# Mutations in a nanobody against a pyridoxamine 5'-phosphate oxidase family protein

The surface covered by the nanobody consisted mainly of β-strands and adjoining loops on a pyridoxamine 5'-phosphate oxidase family protein from Georgenia yuyongxinii. All structures and changes in binding reported here were computed rather than measured.

Target sequence: MSIKVEVAELGAAMAEHDFAYLLSPGQERPHVVALVPRLVGGELVLDSPGRSALALAGDHPAVTLVFPPRQASGFTLIVDGVVRAVDAESDSSGVPTLTVVPAHAILHRPAVRTS

Starting binder: QVQLQESGGGLVQAGGSLRLSCAASGSTSSIPFMGWYRQAPGKEREFVAGINDEGITNYADSVKGRFTISRDNDTVYLQMNSLKPEDTAVYYCAAAEPDSYGGYRFTLYWGQGTQVTVSS

Here is the predicted structure of the unmutated complex.
């Protein structure tokens, strides 16, 4: 079961979740890291996404964030987006970040059985 | 499969304007994201502007106030005003492939690129 979430309503959907997995395209399989996205001005700011996610963002800007449900009966929030900015760590910077423009979002769960 | 056809590039003097367009074909549903990236010689490809199917727009900081992205169905436009020599690049149209609720959901497709050259 999947329900479209309008990108404009993403903040309300994210409020029902604690964290996300960032999926970055890899050669044979995605790179995956857990992090807590911040929604700033309609964009997702990802602090400290790891070296592989930062390196992949240049040539592979399409990414997915998967927010698992708090409860087994809840919905997974899945957000597809594109990286628009990479702020890699420098000797004087704060934490490295990726900035992601959300493009598409859904709430998803397995079909429930009725008796 | 989504196919992208870009047009509108060219040579212009600094302070001038150009309008890029990109038509997408081969999609059976609305395209969730369309946008523009650019790549100057010796540099990495960078995001310029994007627009989703809700009409929400995003811009790189370097082009805010000068560039305007707009969309009419499966055609995206980039109005580029107050052009500077540092805007010189190949501009690529990008579009997300629409997907069902199973399998791989989000692939960006790229146009062939159109050259924009801004002379001083």
């Amino acid at each position: 079961m999947s329900i479209k979430v309008e990108v404009a309503e993403l903040g309300a959907a994210m409020a029902e979740h604690d964290f996300a997995y960032l999926l970055s395209p890899g050669q044979e399989r995605p790179h995956v890291v857990a992090l807590v996205p911040r929604l700033v001005g309609g964009e997702l700011v990802l602090d400290s996404p790891g070296r592989s996610a930062l390196a992949l963002a240049g040539d592979h800007p399409a990414v997915t964030l998967v927010f698992p449900p708090r409860q087994a009966s809840g919905f997974t929030l899945i957000v597809d987006g594109v990286v628009r900015a990479v702020d890699a760590e420098s000797d004087s910077s704060g934490v490295p970040t990726l900035t992601v423009v959300p493009a598409h979002a859904i709430l998803h769960r397995p079909a429930v059985r009725t008796s | 499969q989504v196919q992208l056809q870009e047009s509108g590039g060219g040579l212009v003097q600094a302070g001038g304007s150009l309008r890029l367009s990109c038509a997408a074909s081969g999609s059976t549903s609305s395209i969730p994201f369309m946008g523009w990236y650019r790549q100057a010689p010796g540099k990495e490809r960078e995001f310029v502007a994007g627009i989703n199917d809700e009409g929400i727009t995003n811009y790189a900081d370097s082009v805010k106030g000068r560039f305007t992205i707009s969309r009419d169905n499966d055609t995206v436009y980039l109005q580029m005003n107050s052009l500077k020599p540092e805007d010189t690049a190949v501009y690529y149209c990008a579009a997300a492939e629409p997907d069902s609720y199973g399998g791989y959901r989000f692939t960006l497709y790229w146009g062939q690129g159109t050259q924009v050259t801004v002379s001083s």

Residues are numbered sequentially along each chain. Initially, the binder's CDR1 lay against target Val82, Ala103 and His104, while CDR2 met the target's N-terminal segment, Glu43 and Val101. CDR3 covered target Ala62 and Asp80 to Val82, and the framework reached target Pro61 and Arg84. Each candidate added one mutation to the running best, beginning with this design.

(1) The mutation p.Phe106Gly removed a CDR3 ring that lay against target Ala62, Asp80, Gly81, Val82 and Ala103. Carrying it, the binder formed a predicted interaction that roughly matched that of the starting design, which was retained. Glycine made little contact, but new backbone hydrogen bonds from binder Gly102 and Tyr104 to target His104 and Asp80, respectively, may have compensated.

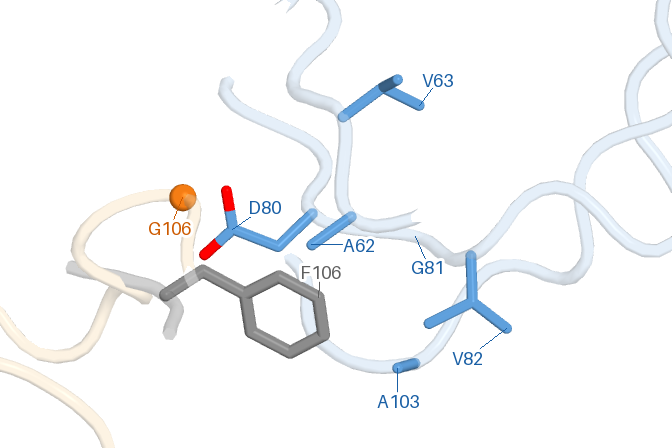
The site of p.Phe106Gly, with the old side chain in gray, the new residue in orange and target residues, including Ala62, Asp80 and Val82, in blue. The close-ups each come from a single predicted structure, whose polar contacts are dashed; the text counts only contacts that most of the models share.

(2) In CDR2, p.Asn58Leu replaced an amide that hydrogen-bonded to target Glu43 and touched Val101. The variant was dropped, being predicted to bind far worse. No reliable pose emerged, although leucine's inability to hydrogen-bond offered a possible reason.

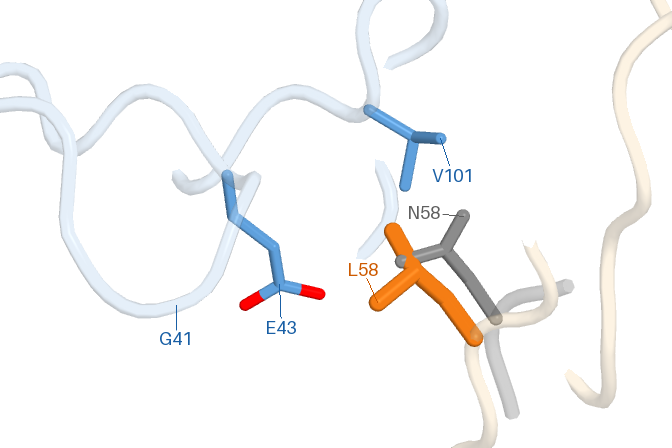
The mutation p.Asn58Leu beside target Glu43 and Val101.

(3) The mutation p.Asn58Asp placed a carboxylate at the same contact with target Glu43 and Val101. Given this change, the binder was expected to bind far worse, and Asn58 stayed. The pose was uncertain, so repulsion from target Glu43 remained only a plausible explanation.

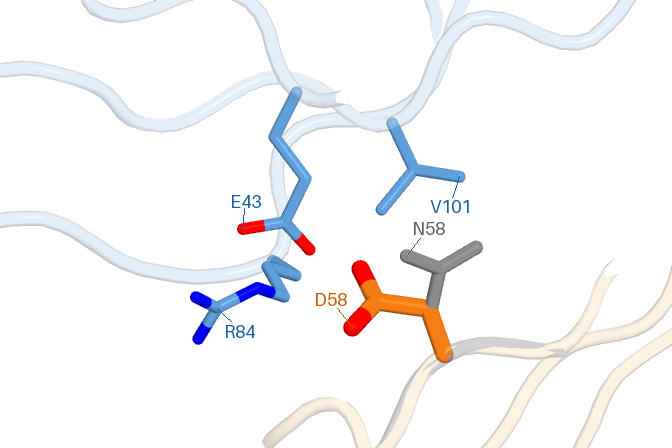
The p.Asn58Asp variant laid onto the earlier pose, with target Glu43, Arg84 and Val101.

(4) In CDR3, p.Pro98Ser replaced a proline that had no lasting contact with the target. Compared with the running best, it produced much tighter predicted binding and was carried forward. Serine settled against target His104, and its small polar side chain and freer backbone may both have improved the loop's fit.

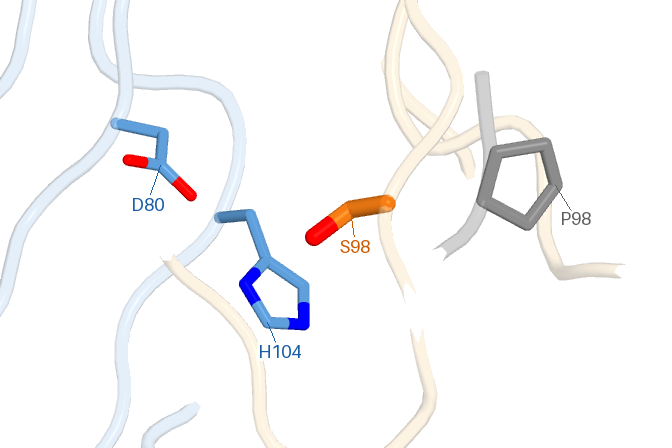
The mutation p.Pro98Ser with target Asp80 and His104.

(5) The mutation p.Ile56Asp altered a CDR2 side chain resting on target Val7 and Ala8. Computed binding strength seemed far lower than for the running best, which was kept. Aspartate made no stable contact, binder Glu54 lost its contact with target Glu6 and its bond to the Val7 backbone, and binder Phe33 left target Ala103. A charge probably suited this nonpolar patch poorly.

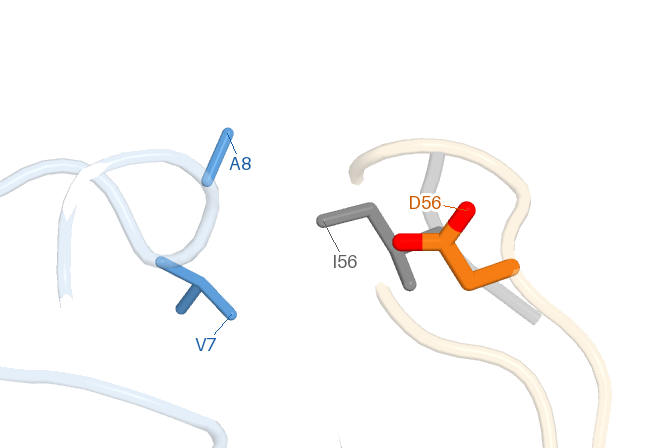
The mutation p.Ile56Asp beside target Val7 and Ala8.

(6) With p.Phe106Arg, a long cation replaced the ring covering target Ala62, Asp80 to Val82, and Ala103. The binder formed a much weaker predicted interaction than the running best, and the mutation was discarded. Despite the nearby target Asp80, no dependable pose was found; the largely uncharged patch may have accommodated arginine badly.

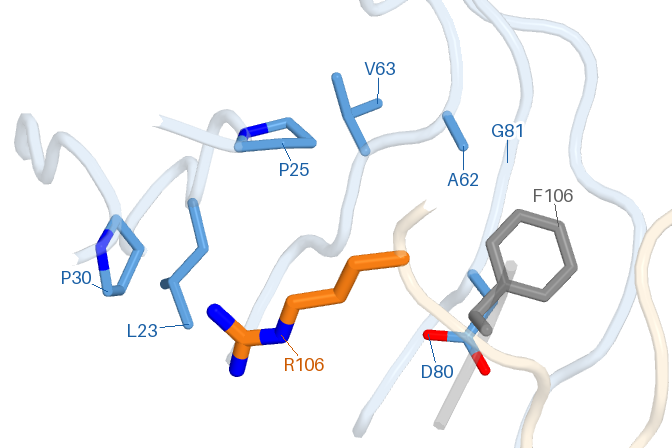
The mutation p.Phe106Arg with target Pro25, Ala62 and Asp80.

(7) The mutation p.Phe106Leu exchanged the same ring, on the same patch, for a branched aliphatic group. This variant was rejected, with far worse modelled binding. Its placement was uncertain, leaving no contacts to explain why leucine failed where glycine had been tolerated, although glycine was tested before the binder acquired Ser98.

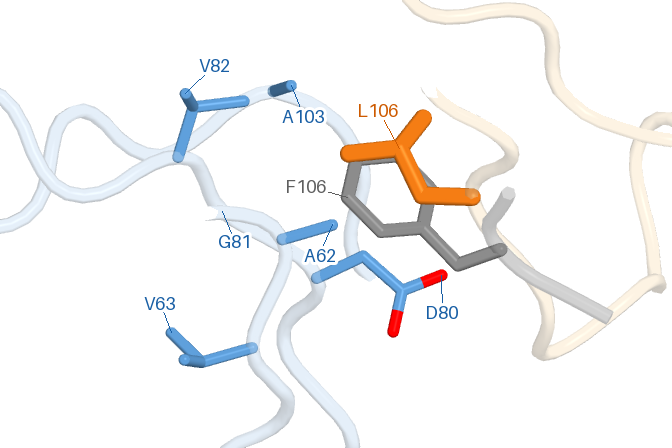
The mutation p.Phe106Leu among target Ala62, Asp80, Gly81 and Val82.

(8) In CDR1, p.Phe33Tyr added a hydroxyl to a ring contacting target Val82 and Ala103. With this addition, the binder was expected to bind worse, so Phe33 remained. Tyrosine kept both partners, and the contacts did not explain the decline; placing a hydroxyl against nonpolar residues may have carried a desolvation cost.

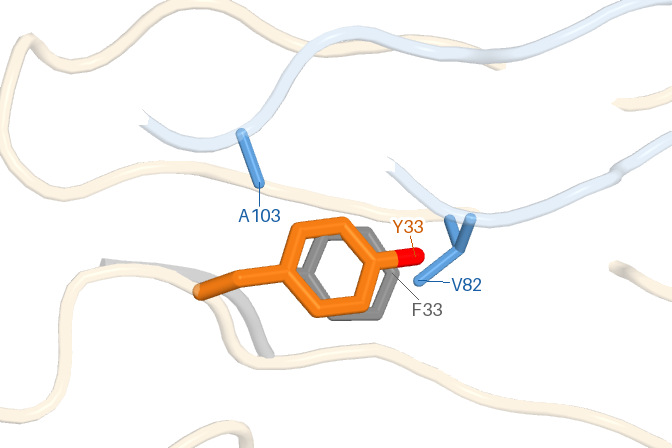
The mutation p.Phe33Tyr beside target Val82 and Ala103.

(9) The CDR3 mutation p.Leu108Asp replaced a leucine lying against target Pro61, Ala62 and Val82. Relative to the running best, it produced tighter predicted binding and was adopted. Aspartate hydrogen-bonded to target His60 and still touched Pro61 and Ala62, suggesting that this loop suited a short polar residue. Elsewhere, binder Pro32 and Asn52 replaced Phe33 against target Ala103, and binder Glu54 gained a salt bridge to target Lys4, while CDR2 lost its contacts with target Ala8.

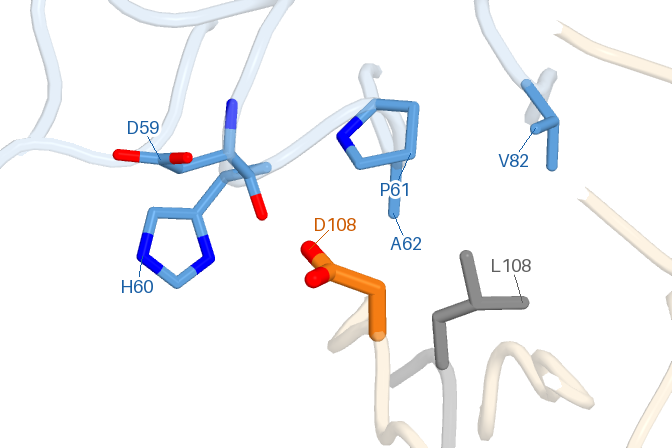
The mutation p.Leu108Asp with target His60, Pro61, Ala62 and Val82.

(10) On this new background, p.Asn58Leu again removed the amide that met target Glu43 and Val101. Predicted binding strength was far lower than for the running best, which stood. The pose shifted, leucine met target Arg84, and contacts with target Lys4, Val7 and Ala103 were lost. Leucine apparently could not hold CDR2 in place.

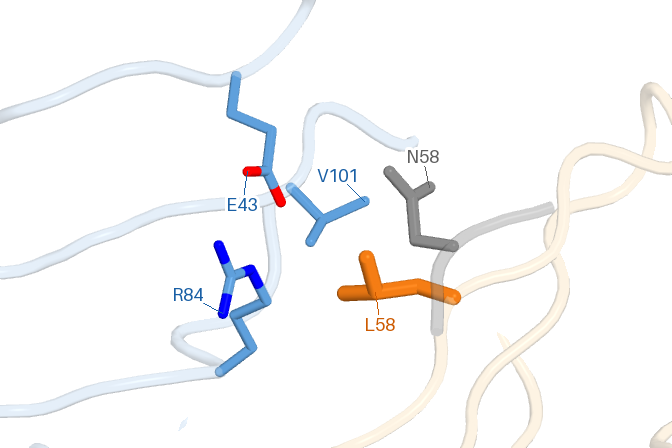
The mutation p.Asn58Leu with target Glu43, Arg84 and Val101.

(11) The mutation p.Phe106Trp enlarged the ring that now rested on target Ala62, Asp80 and Gly81. Carrying it, the binder formed a weaker modelled interaction than the running best, and phenylalanine was retained. Tryptophan added contacts, including hydrogen bonds to the target backbone at Val63 and Gly81, but the salt bridge to target Lys4 disappeared. Accommodating the larger ring may have compromised the fit elsewhere.

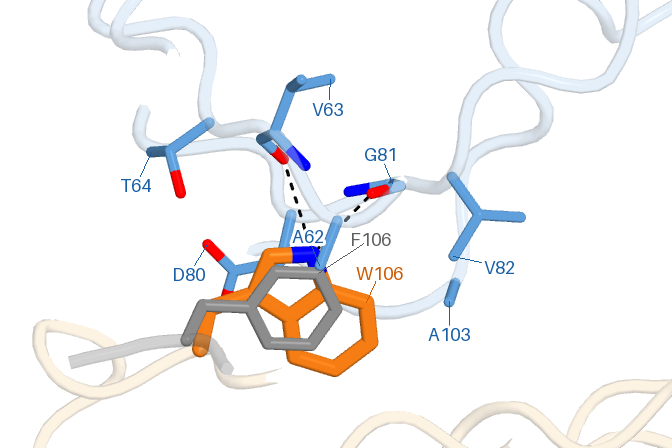
The mutation p.Phe106Trp among target Ala62, Val63, Asp80 and Gly81.

(12) In CDR3, p.Tyr101Thr shortened a residue that only grazed target Ser2 and Ile106. The variant brought no clear predicted gain or loss and was not adopted. Threonine found no persistent partner, suggesting that the ring had contributed little.

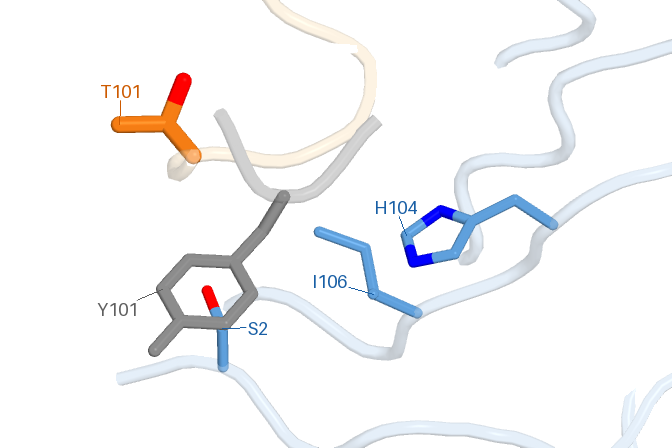
The mutation p.Tyr101Thr with target Ser2, His104 and Ile106.

(13) The mutation p.Asn58Tyr put a phenol in place of the amide contacting target Glu43 and Val101. Given tyrosine, the binder was expected to bind better, and it became the running best. The ring lay across target Glu43, Val101 and Pro102, and this broad contact, which leucine had not achieved, probably outweighed the lost hydrogen bond. Binder Phe33 also reached target Val101, and framework Arg45 bonded to the target backbone at Gly58 and Asp59, as binder Trp110 lost its bond to the latter.

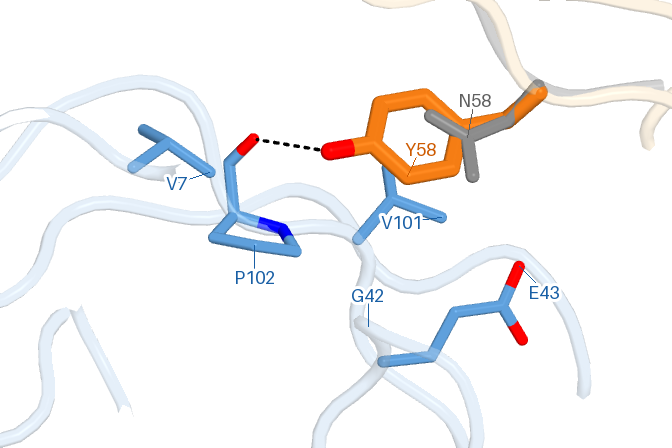
The mutation p.Asn58Tyr beside target Glu43, Val101 and Pro102.

(14) The mutation p.Tyr104Phe removed the hydroxyl from a CDR3 ring touching target Ile78. It produced predicted binding about equivalent to that of the running best, which was kept. Phenylalanine made no lasting contact, so this interaction appeared dispensable.

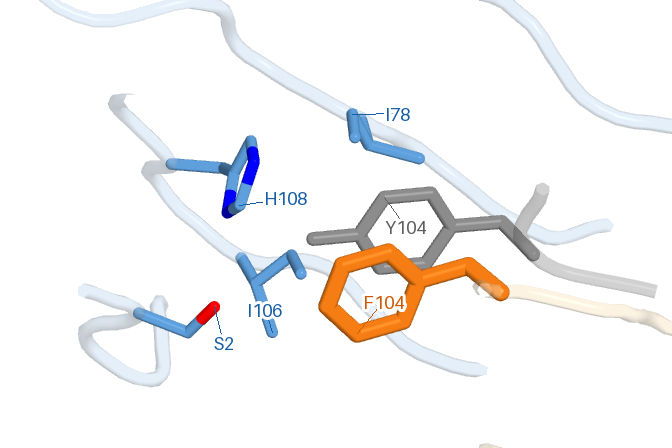
The mutation p.Tyr104Phe with target Ile78, Ile106 and His108.

(15) With p.Asp108Asn, an amide replaced the carboxylate that hydrogen-bonded to target His60 and the Ala62 backbone. Computed binding strength seemed level with the running best, and Asp108 stayed. Asparagine touched only target Pro61, and binder Arg45 lost its bonds, but binder Phe106 and Trp110 regained target Ala103 and Asp59, respectively. The charge therefore seemed inessential, perhaps because these contacts compensated.

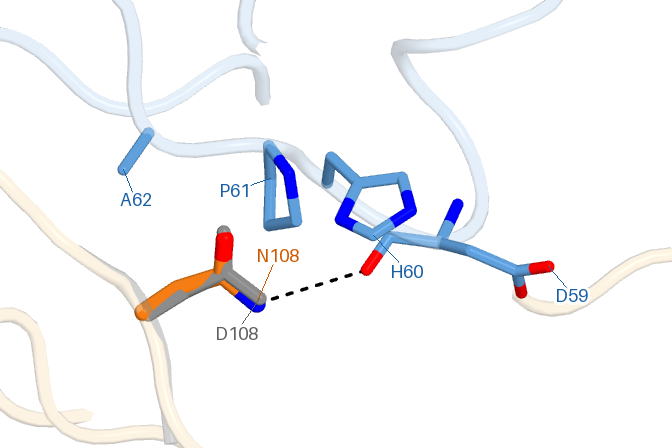
The mutation p.Asp108Asn beside target Asp59, His60, Pro61 and Ala62.

(16) In CDR2, p.Asp53Met replaced an aspartate that by then merely brushed target Ala103. The resulting binder formed a predicted interaction comparable to that of the running best and was not taken forward. Methionine found no stable partner, and binder Asn52 and Glu54 lost their respective contacts with target Ala103 and Lys4, apparently at little cost.

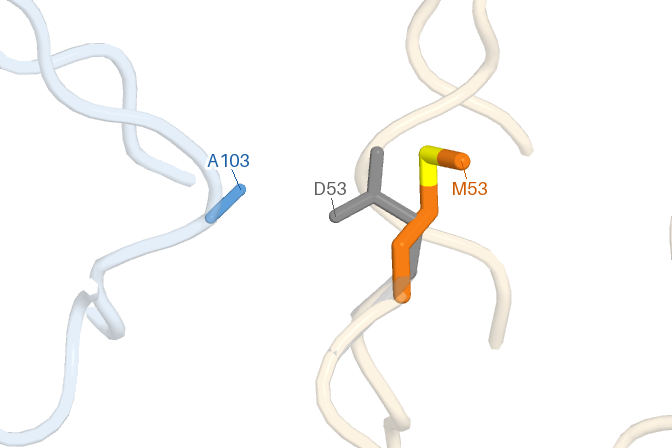
The mutation p.Asp53Met with target Ala103.

(17) The mutation p.Glu54Thr shortened a CDR2 residue that formed a salt bridge with target Lys4, lay against Val7 and the like-charged Glu6, and hydrogen-bonded to the Val7 backbone. The variant was dropped, as it was predicted to bind worse. Threonine held none of these contacts, and binder Asn52 and Ile56 disengaged from target Ala103 and Val7. Because the preceding candidate had tolerated losing the salt bridge, the hold on the loop around target Val7 probably mattered more.

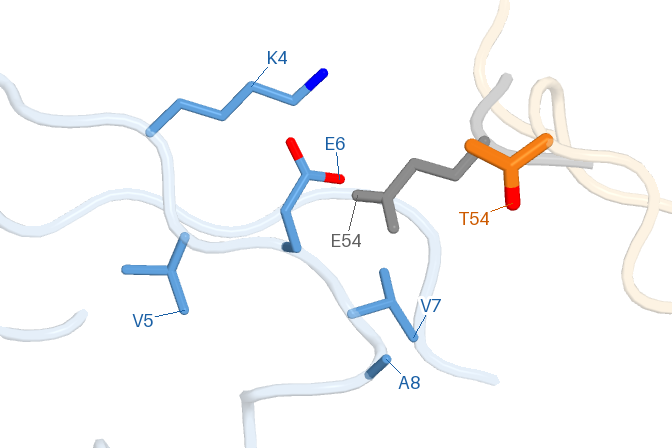
The mutation p.Glu54Thr with target Lys4, Glu6 and Val7.

The best design overall was p.Pro98Ser + p.Leu108Asp + p.Asn58Tyr. Its interface was modelled with confidence, and it was predicted to bind far better than the starting binder.

Final binder: QVQLQESGGGLVQAGGSLRLSCAASGSTSSIPFMGWYRQAPGKEREFVAGINDEGITYYADSVKGRFTISRDNDTVYLQMNSLKPEDTAVYYCAAAESDSYGGYRFTDYWGQGTQVTVSS

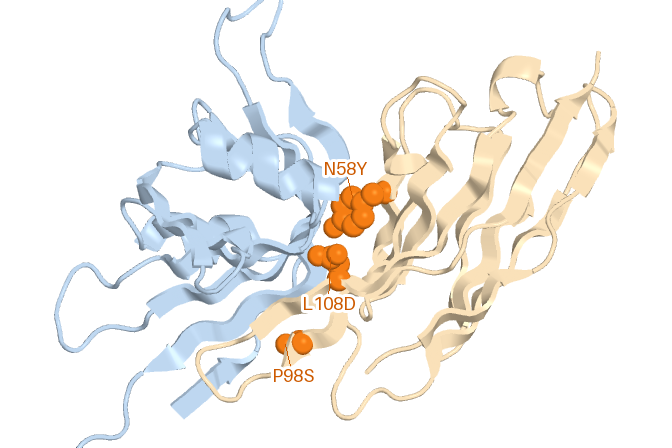
The final complex, with the target in pale blue, the binder in pale orange and the mutated side chains as orange spheres.

Against this target, the predictions favored a CDR2 with tyrosine at position 58 to span target Glu43, Val101 and Pro102, together with nonpolar Ile56 and the long Glu54 to hold the loop around target Val7. In CDR3, they favored serine at position 98 beside target His104, and a short polar residue, aspartate or asparagine, at position 108 near target Pro61. Phenylalanine was best retained at binder positions 33 and 106, around target Val82, although glycine at 106 was tolerated in the starting design.

The predictions disfavored leucine or aspartate at binder position 58, aspartate at 56, threonine at 54, tyrosine at 33, and arginine, leucine or tryptophan at 106. Binder positions 53, 101 and 104 each accepted the one replacement tested and appeared to carry little of the interface.